Antibody variants against a Flavobacteriaceae acid protease

A single phenylalanine, set in a loop just beyond a short helix, is the only aromatic residue in a largely polar patch on this acid protease from Flavobacteriaceae. The binder is an antibody Fv, with residues numbered sequentially along each chain. All the structures and outcomes here come from computation, and none has been checked at the bench.

Target sequence: MSSLRSLLEDADFTRLSLKKTLTLHYKVLAKINGCTCWLIVDTGASTSCINLDEAENLKMQFSESEIKATGAGASDLQTQISEGNALKLGAWKRTNMSFIVMDLSHVNAGLAQAGEDPIIGILGADVLKQARAVIDYGRNCMYFKM

Starting design: VH: QVQLQESGPGLVKPSETLSLTCTVSGFSDTNIPIHWVRQAPGKGLEWLGVIYYDGDSRYNTPFTSRLTISVDTSKNQFSLKLSSVTAADTAVYYCARSVNGALLHWGQGTLVTVSS VL: EIVLTQSPDFQSVTPKEKVTITCRASQSVSLLLHWYQQKPDQSPKLLIKHASKLVSGIPSRFSGSGSGTDFTLTINSLEAEDAATYYCQQSNSLPWTFGQGTKLEIK

The predicted pose of the binder on its target:
């Protein structure tokens, strides 16, 4: 009888370890443009985003053509788009990735009240869908299609 | 707290290489970029380039052929070399640490004069 | 390359008056615009980051506003010690660029 792990790895998925936070979120270790960081895995977030305070440290550049594009309730004053980024999670690698860059200070304030370290960003549905992610909450891991 | 200090020769002859060092102290752990900025006498500020702690660097367009910025992480020392200098390169040279795109900590600056 | 144009280049002002310095960008820099003060023979000093956020230790008479292409630094009640040259700087795109500077003198 094949385990879920062996079944998925045989189907060309790679396993990624998740870490549970004190706030009951899950985070994953990533590299963005070669820089190591922790991202919160959030299936409820439609796009992946990076805290504005960290964008320079992650070597991000901003697109002129994407600066004005904001959804309802968001403003160009607090949201920008960075394109052309490298993203690596374990063996899974992609280039030309886009991230929303925004002020996440309110999220980090909530984490600090719970005794958690600040987050660098959020891994959202855009990346999870691209990777055909399978999240195994019971084993604190997820699988990305290679 | 965080302190940056530029050092190097104050006088460089034309066509030679200007070489400066920025020593950073008051830092325990960071991946925060270091920038080089210069100011010709009586003129404004000119951004030269940036280096990240992993050694990756970016240069302002006019300097891409002449400028090298490097880091020695074992000493928290950042170096600037500008080759083939002319009188137009006479300036006060600053190193500065950025936080979120803003240059928060500056060295005192060092005047380099290019003269025969 | 993003060009930042400050106005005015020079201003002679009376203490306690309100002073306004503008910075116009050749293309949008969103909120990624910062203001510096530089006194003679000194390094620049950061006053305002991200258009409007006052840096810790800077007097509250300094304020910043604007977004996109048009930005303003305001000194609400000028003091003699504010005589300096002021620069804007954008961090939206490499290469980073500075405005040409605005020199304030006290009458």
């Amino acid at each position: 009888m094949s385990s879920l792990r062996s079944l998925l790895e045989d189907a060309d998925f790679t396993r990624l370890s998740l870490k549970k936070t004190l706030t009951l979120h899950y985070k994953v270790l990533a590299k963005i443009n070669g820089c190591t960081c922790w991202l919160i895995v959030d299936t409820g977030a439609s796009t992946s985003c990076i805290n504005l305070d960290e964008a320079e440290n992650l070597k991000m550049q901003f697109s002129e053509s994407e600066i004005k594009a904001t959804g309802a309730g968001a403003s160009d004053l607090q949201t920008q788009i960075s394109e052309g980024n490298a993203l690596k999670l374990g063996a899974w690698k992609r280039t030309n990735m886009s991230f929303i860059v925004m002020d996440l200070s309110h999220v980090n304030a909530g984490l600090a009240q719970a005794g958690e370290d600040p987050i660098i960003g959020i891994l959202g549905a855009d990346v999870l869908k691209q990777a055909r992610a399978v999240i195994d909450y019971g084993r604190n891991c997820m699988y990305f299609k290679m | 707290q965080v302190q940056l200090q530029e050092s190097g020769p104050g006088l460089v002859k034309p066509s030679e290489t200007l070489s400066l060092t920025c020593t950073v102290s008051g830092f325990s752990d960071t991946n925060i970029p270091i920038h080089w900025v210069r100011q010709a006498p009586g003129k404004g500020l000119e951004w030269l380039g940036v280096i990240y702690y992993d050694g990756d660097s970016r240069y302002n367009t006019p300097f891409t052929s002449r400028l090298t910025i490097s880091v020695d992480t074992s000493k928290n020392q950042f170096s600037l070399k500008l080759s083939s200098v002319t009188a137009a390169d006479t300036a006060v040279y600053y190193c500065a640490r950025s936080v979120n795109g803003a240059l928060l900590h500056w060295g005192q600056g060092t005047l380099v004069t290019v003269s025969s | 390359e993003i060009v930042l144009t400050q106005s005015p280049d020079f201003q002679s002002v009376t203490p306690k008056e309100k002073v306004t310095i503008t910075c116009r960008a050749s293309q949008s820099v969103s909120l990624l615009l910062h203001w510096y003060q530089q006194k003679p023979d000194q390094s620049p000093k950061l006053l305002i980051k991200h258009a409007s956020k006052l840096v810790s230790g800077i007097p509250s008479r300094f304020s910043g506003s604007g977004s996109g292409t048009d930005f303003t630094l305001t000194i609400n009640s000028l003091e003699a010690e504010d005589a300096a040259t002021y620069y804007c700087q954008q961090s939206n795109s490499l290469p980073w660029t500075f405005g040409q500077g605005t020199k304030l003198e006290i009458k």

The first candidate puts asparagine in place of heavy-chain Pro33, in CDR-H1, and comes out ahead in the prediction. The starting antibody cannot be placed reliably on the target, whereas this one docks with its new amide hydrogen-bonded to target Glu56 and Asn57. Either those bonds or the removal of proline's rigid ring could be responsible. This becomes the working design.

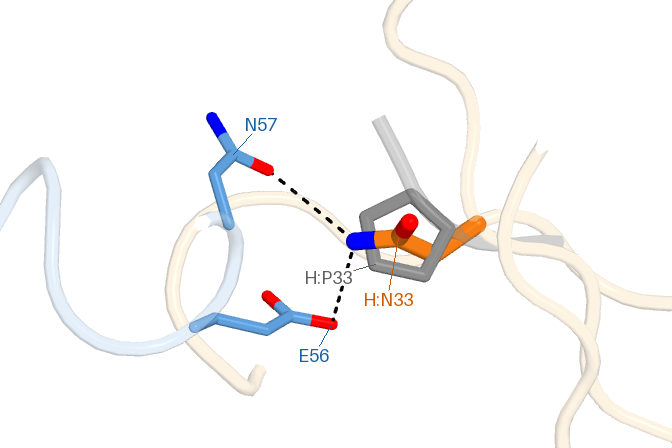
Asparagine in place of heavy-chain Pro33 beside target Glu56 and Asn57, with the old side chain gray, the new one orange and target residues blue. Here and below, any dashes link polar atoms that lie close in one sampled model; the text follows the consensus of the predictions, so the two can differ.

With lysine in place of heavy-chain Ser98, arginine in place of heavy-chain Gly101 and glutamate in place of light-chain Val29, computed binding goes down sharply. Both heavy-chain residues, in CDR-H3, hydrogen-bond to target Glu56 in the working design, the glycine through its backbone, while the valine only grazes target Gln80. The candidate has no dependable binding mode. Two long cations may crowd the glutamate despite their complementary charge, but no single edit can be blamed.

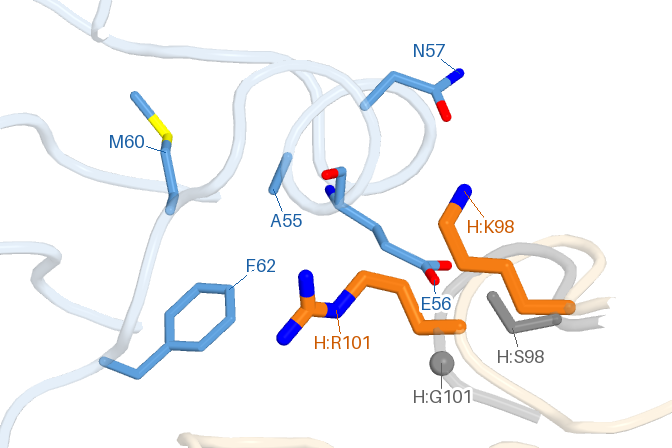
Arginine in place of heavy-chain Gly101 and lysine in place of heavy-chain Ser98, overlaid on the working design's pose near target Ala55, Glu56 and Phe62.

Phenylalanine in place of light-chain Leu31, in CDR-L1, raises computed binding and is kept. Leucine rests against target Gln78 alone, while the ring also reaches target Leu52 and Thr79. Its broader nonpolar face seems to outweigh the loss of packing between light-chain Ser30 and target Gln80.

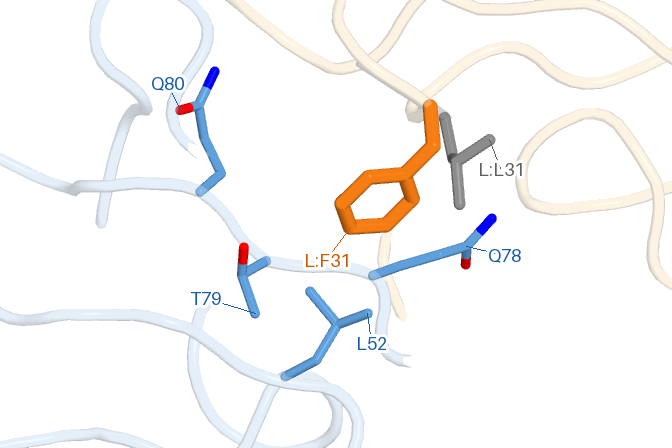
Phenylalanine in place of light-chain Leu31, with target Leu52, Gln78, Thr79 and Gln80.

Arginine in place of heavy-chain Asn100 falls far behind in the prediction. The CDR-H3 asparagine lies against target Asp53 and hydrogen-bonds to it, while its backbone bonds to target Glu56. With arginine, no convincing complex forms. Acidic neighbors would seem to invite a positive charge, so the likelier problem is length.

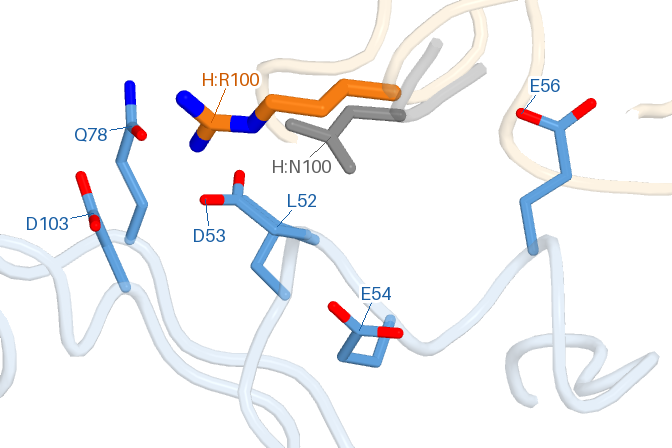
Arginine in place of heavy-chain Asn100, near target Asp53, Glu54, Glu56 and Asp103.

The next candidate combines asparagine in place of heavy-chain Asp54, arginine in place of heavy-chain Ser98 and glutamate in place of light-chain Ser30, and computed binding drops steeply. In the working design, the aspartate forms a salt bridge with target Lys59, the heavy-chain serine bonds to target Glu56, and the light-chain serine brushes target Thr79 and Gln80. Afterwards the docking is uncertain. Lost charge pairing and crowding in CDR-H3 are both plausible causes, and they cannot be separated here.

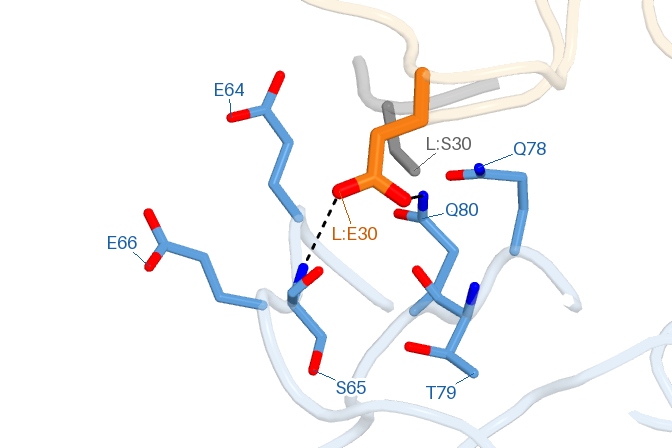
Glutamate in place of light-chain Ser30, near target Glu66, Thr79 and Gln80.

Glutamine in place of heavy-chain Asp54, as a lone edit, comes out far behind in the prediction. A neutral amide cannot reproduce the salt bridge from CDR-H2 to target Lys59, and the antibody loses its defined placement. Both candidates with an amide here fare badly, which suggests that the negative charge matters.

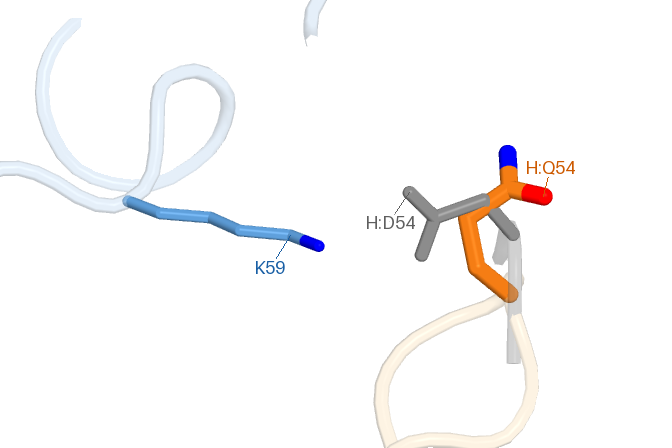
Glutamine in place of heavy-chain Asp54, with target Lys59.

Putting glutamine in place of heavy-chain Tyr52 sends computed binding down a long way. This CDR-H2 tyrosine lies against target Lys59, and without it the model settles on no clear arrangement. The ring probably supports the lysine's hydrocarbon stem in a way that a flexible polar chain cannot.

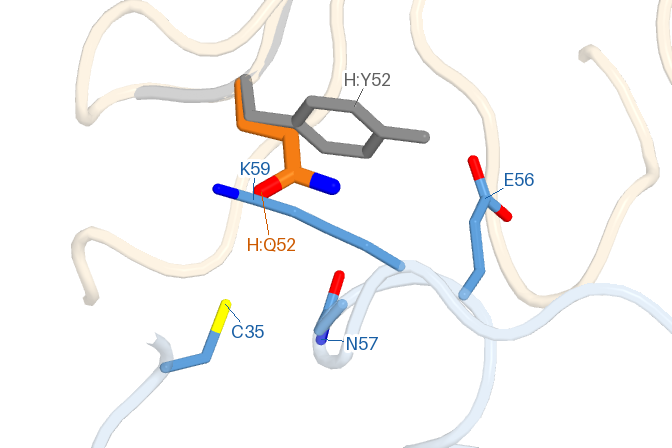
Glutamine in place of heavy-chain Tyr52, overlaid on the working design's pose near target Glu56, Asn57 and Lys59.

Phenylalanine in place of heavy-chain Gly101 moves ahead in the prediction and joins the working design. The backbone hydrogen bond to target Glu56 survives, and the ring now nestles among target Leu52, Ala55, Glu56 and Phe62. It apparently fills a mostly nonpolar hollow that glycine leaves empty and that would suit the earlier arginine poorly. Heavy-chain Asn33 gives up its bond to target Glu56 in the process.

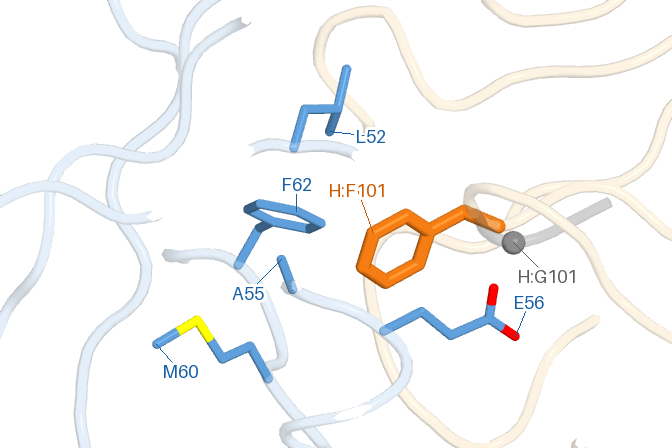
Phenylalanine in place of heavy-chain Gly101, with target Leu52, Ala55, Glu56, Met60 and Phe62.

With serine in place of heavy-chain Asn100, computed binding goes up, and the edit is carried forward. Serine keeps the hydrogen bond to target Asp53 and the backbone bond to target Glu56, though it no longer presses against the aspartate. Elsewhere, light-chain Asn92 gains bonds to target Gln80 and the backbone of target Ser63, while light-chain Leu94 loses its backbone bond to target Gln61. The smaller residue may let the whole Fv seat differently, consistent with arginine being too long here.

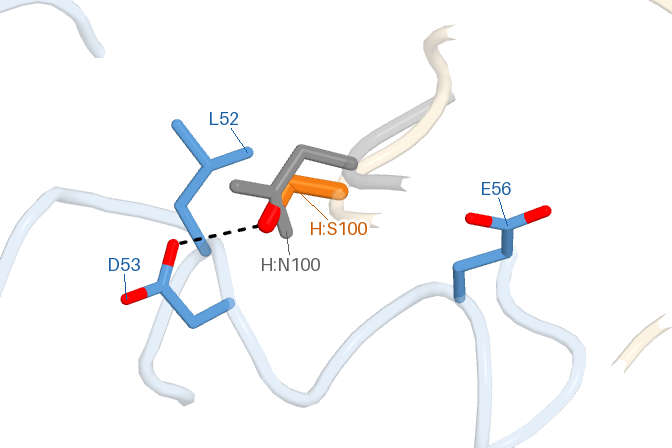
Serine in place of heavy-chain Asn100, with target Leu52, Asp53 and Glu56.

Aspartate in place of light-chain Ser30 comes out behind in the prediction. Where serine only skims the surface, aspartate packs against target Gln80 and hydrogen-bonds to it, but light-chain Asn92 loses its bond to the backbone of target Ser63. That loss, or the cost of bringing a carboxylate near target Glu66, may outweigh the new contact.

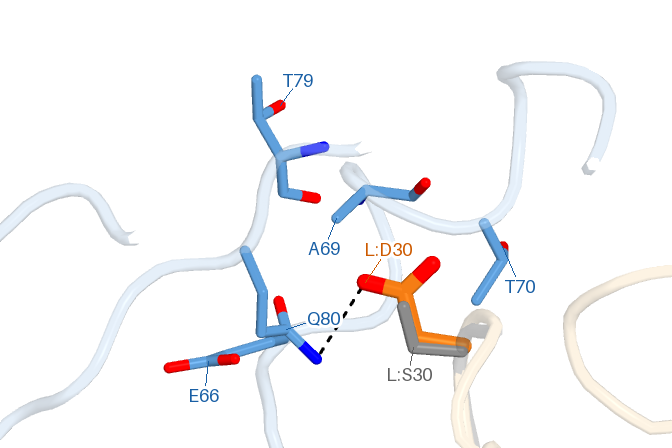
Aspartate in place of light-chain Ser30, near target Glu66, Thr79 and Gln80.

Proline in place of heavy-chain Asn33, threonine in place of heavy-chain Asp56 and arginine in place of light-chain Leu94 together leave computed binding about level, so the working design stands. Proline trades a hydrogen bond to target Asn57 for packing against target Glu56. Threonine stays against target Lys59, with a hydrogen bond replacing the salt bridge. Arginine keeps leucine's contact with target Gln61 and adds a hydrogen bond, and light-chain Ser28 gains one to target Glu66. Gains and losses may cancel, and in this setting the original proline is compatible with docking.

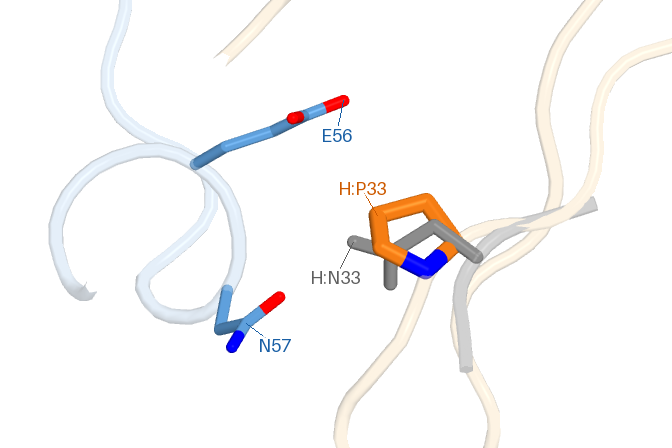
Proline in place of heavy-chain Asn33, with target Glu56 and Asn57.

Restoring glycine in place of heavy-chain Phe101 lowers computed binding. The backbone bond to target Glu56 remains, but all the ring's packing disappears. Heavy-chain His35 picks up a bond to that glutamate as heavy-chain Ser100 loses one, and heavy-chain Asn31 parts from target Asn57. The reversal supports the idea that filling the hollow matters.

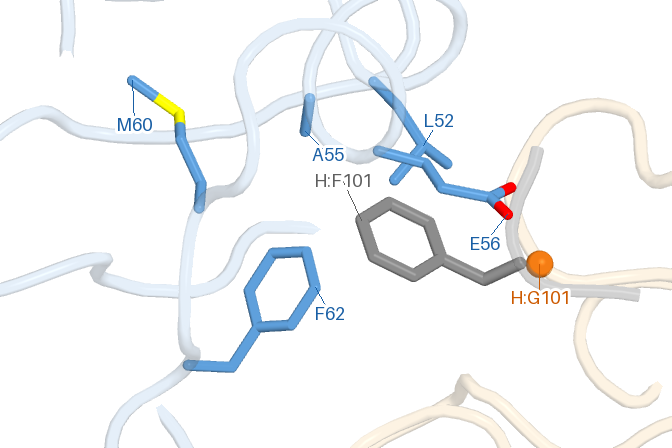
Glycine in place of heavy-chain Phe101, with target Leu52, Ala55, Glu56, Met60 and Phe62.

Glutamine in place of light-chain Phe31 trails the working design in the prediction. Like the original leucine, it touches target Gln78 but misses target Leu52 and Thr79. The bonds from the backbone of light-chain His50 to target Gln78 and from light-chain Asn92 to the backbone of target Ser63 also go, although heavy-chain Ser100 gains packing against target Asp53. Of the three residues tried here, the aromatic one appears best shaped to span the patch.

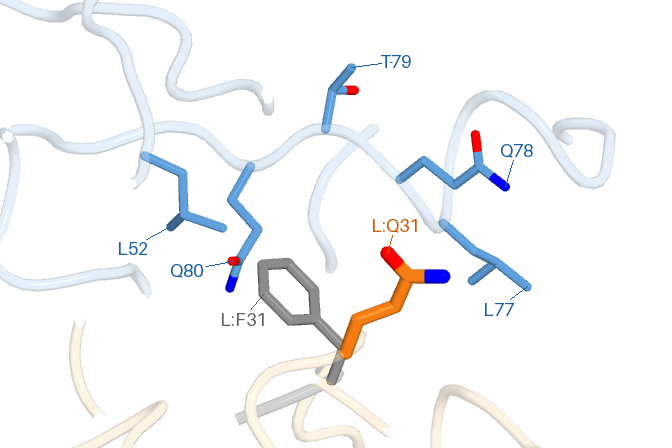
Glutamine in place of light-chain Phe31, near target Leu52, Gln78, Thr79 and Gln80.

A candidate with isoleucine in place of heavy-chain Asn33, tyrosine in place of heavy-chain Phe101 and threonine in place of light-chain Leu94 comes out ahead in the prediction, and all three edits are kept. Isoleucine exchanges the bond to target Asn57 for packing against target Glu56. Tyrosine retains phenylalanine's contacts and adds hydrogen bonds to the target backbone at Ala55, Glu56 and Met60. Threonine, in CDR-L3, hydrogen-bonds to target Gln61 where leucine leans on it, while light-chain Asn92 loses its bond to target Ser63. A hydroxyl that satisfies backbone groups beside the hollow is an appealing explanation, but the gain belongs to the edits as a set.

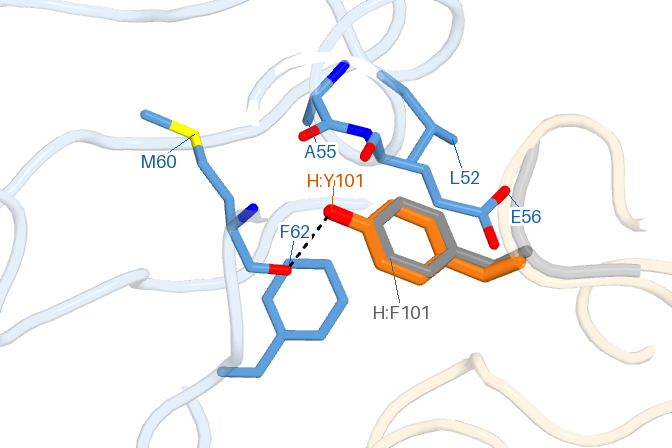
Tyrosine in place of heavy-chain Phe101, with target Leu52, Ala55, Glu56, Met60 and Phe62.

This candidate is the best overall, far ahead of the start in the prediction and with a confidently modelled interface. It differs from the start by heavy-chain Ile33, Ser100 and Tyr101 and light-chain Phe31 and Thr94.

Final design: VH: QVQLQESGPGLVKPSETLSLTCTVSGFSDTNIIIHWVRQAPGKGLEWLGVIYYDGDSRYNTPFTSRLTISVDTSKNQFSLKLSSVTAADTAVYYCARSVSYALLHWGQGTLVTVSS VL: EIVLTQSPDFQSVTPKEKVTITCRASQSVSFLLHWYQQKPDQSPKLLIKHASKLVSGIPSRFSGSGSGTDFTLTINSLEAEDAATYYCQQSNSTPWTFGQGTKLEIK

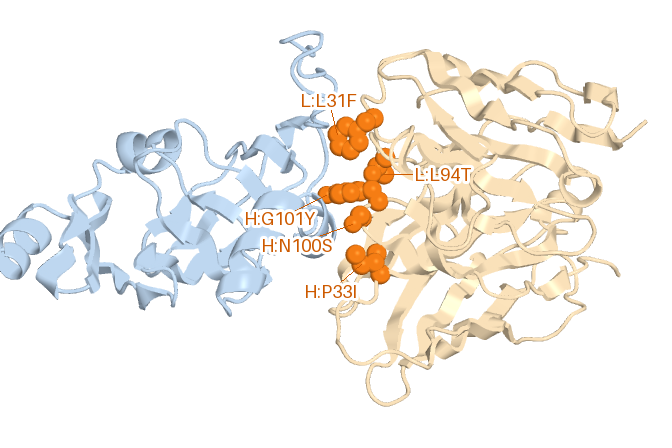
The whole final complex, with the target pale blue, the binder pale orange and the side chains that differ from the start as orange spheres.

Against this target, the predictions favor two aromatic anchors: heavy-chain position 101 among target Leu52, Ala55, Glu56 and Phe62, and light-chain position 31 across target Leu52, Gln78 and Thr79. They favor a small hydrogen-bonding residue at heavy-chain position 100, facing target Asp53, and probably another at heavy-chain position 98, facing target Glu56. Target Lys59 is best met by the ring of heavy-chain Tyr52 and the charge of heavy-chain Asp54. Heavy-chain position 33 and light-chain position 94 look more permissive, accepting either packing or hydrogen bonding. The predictions argue against removing those rings, neutralizing heavy-chain Asp54, placing an acid at light-chain position 30, or pushing long cations into CDR-H3 simply because the surface opposite is acidic.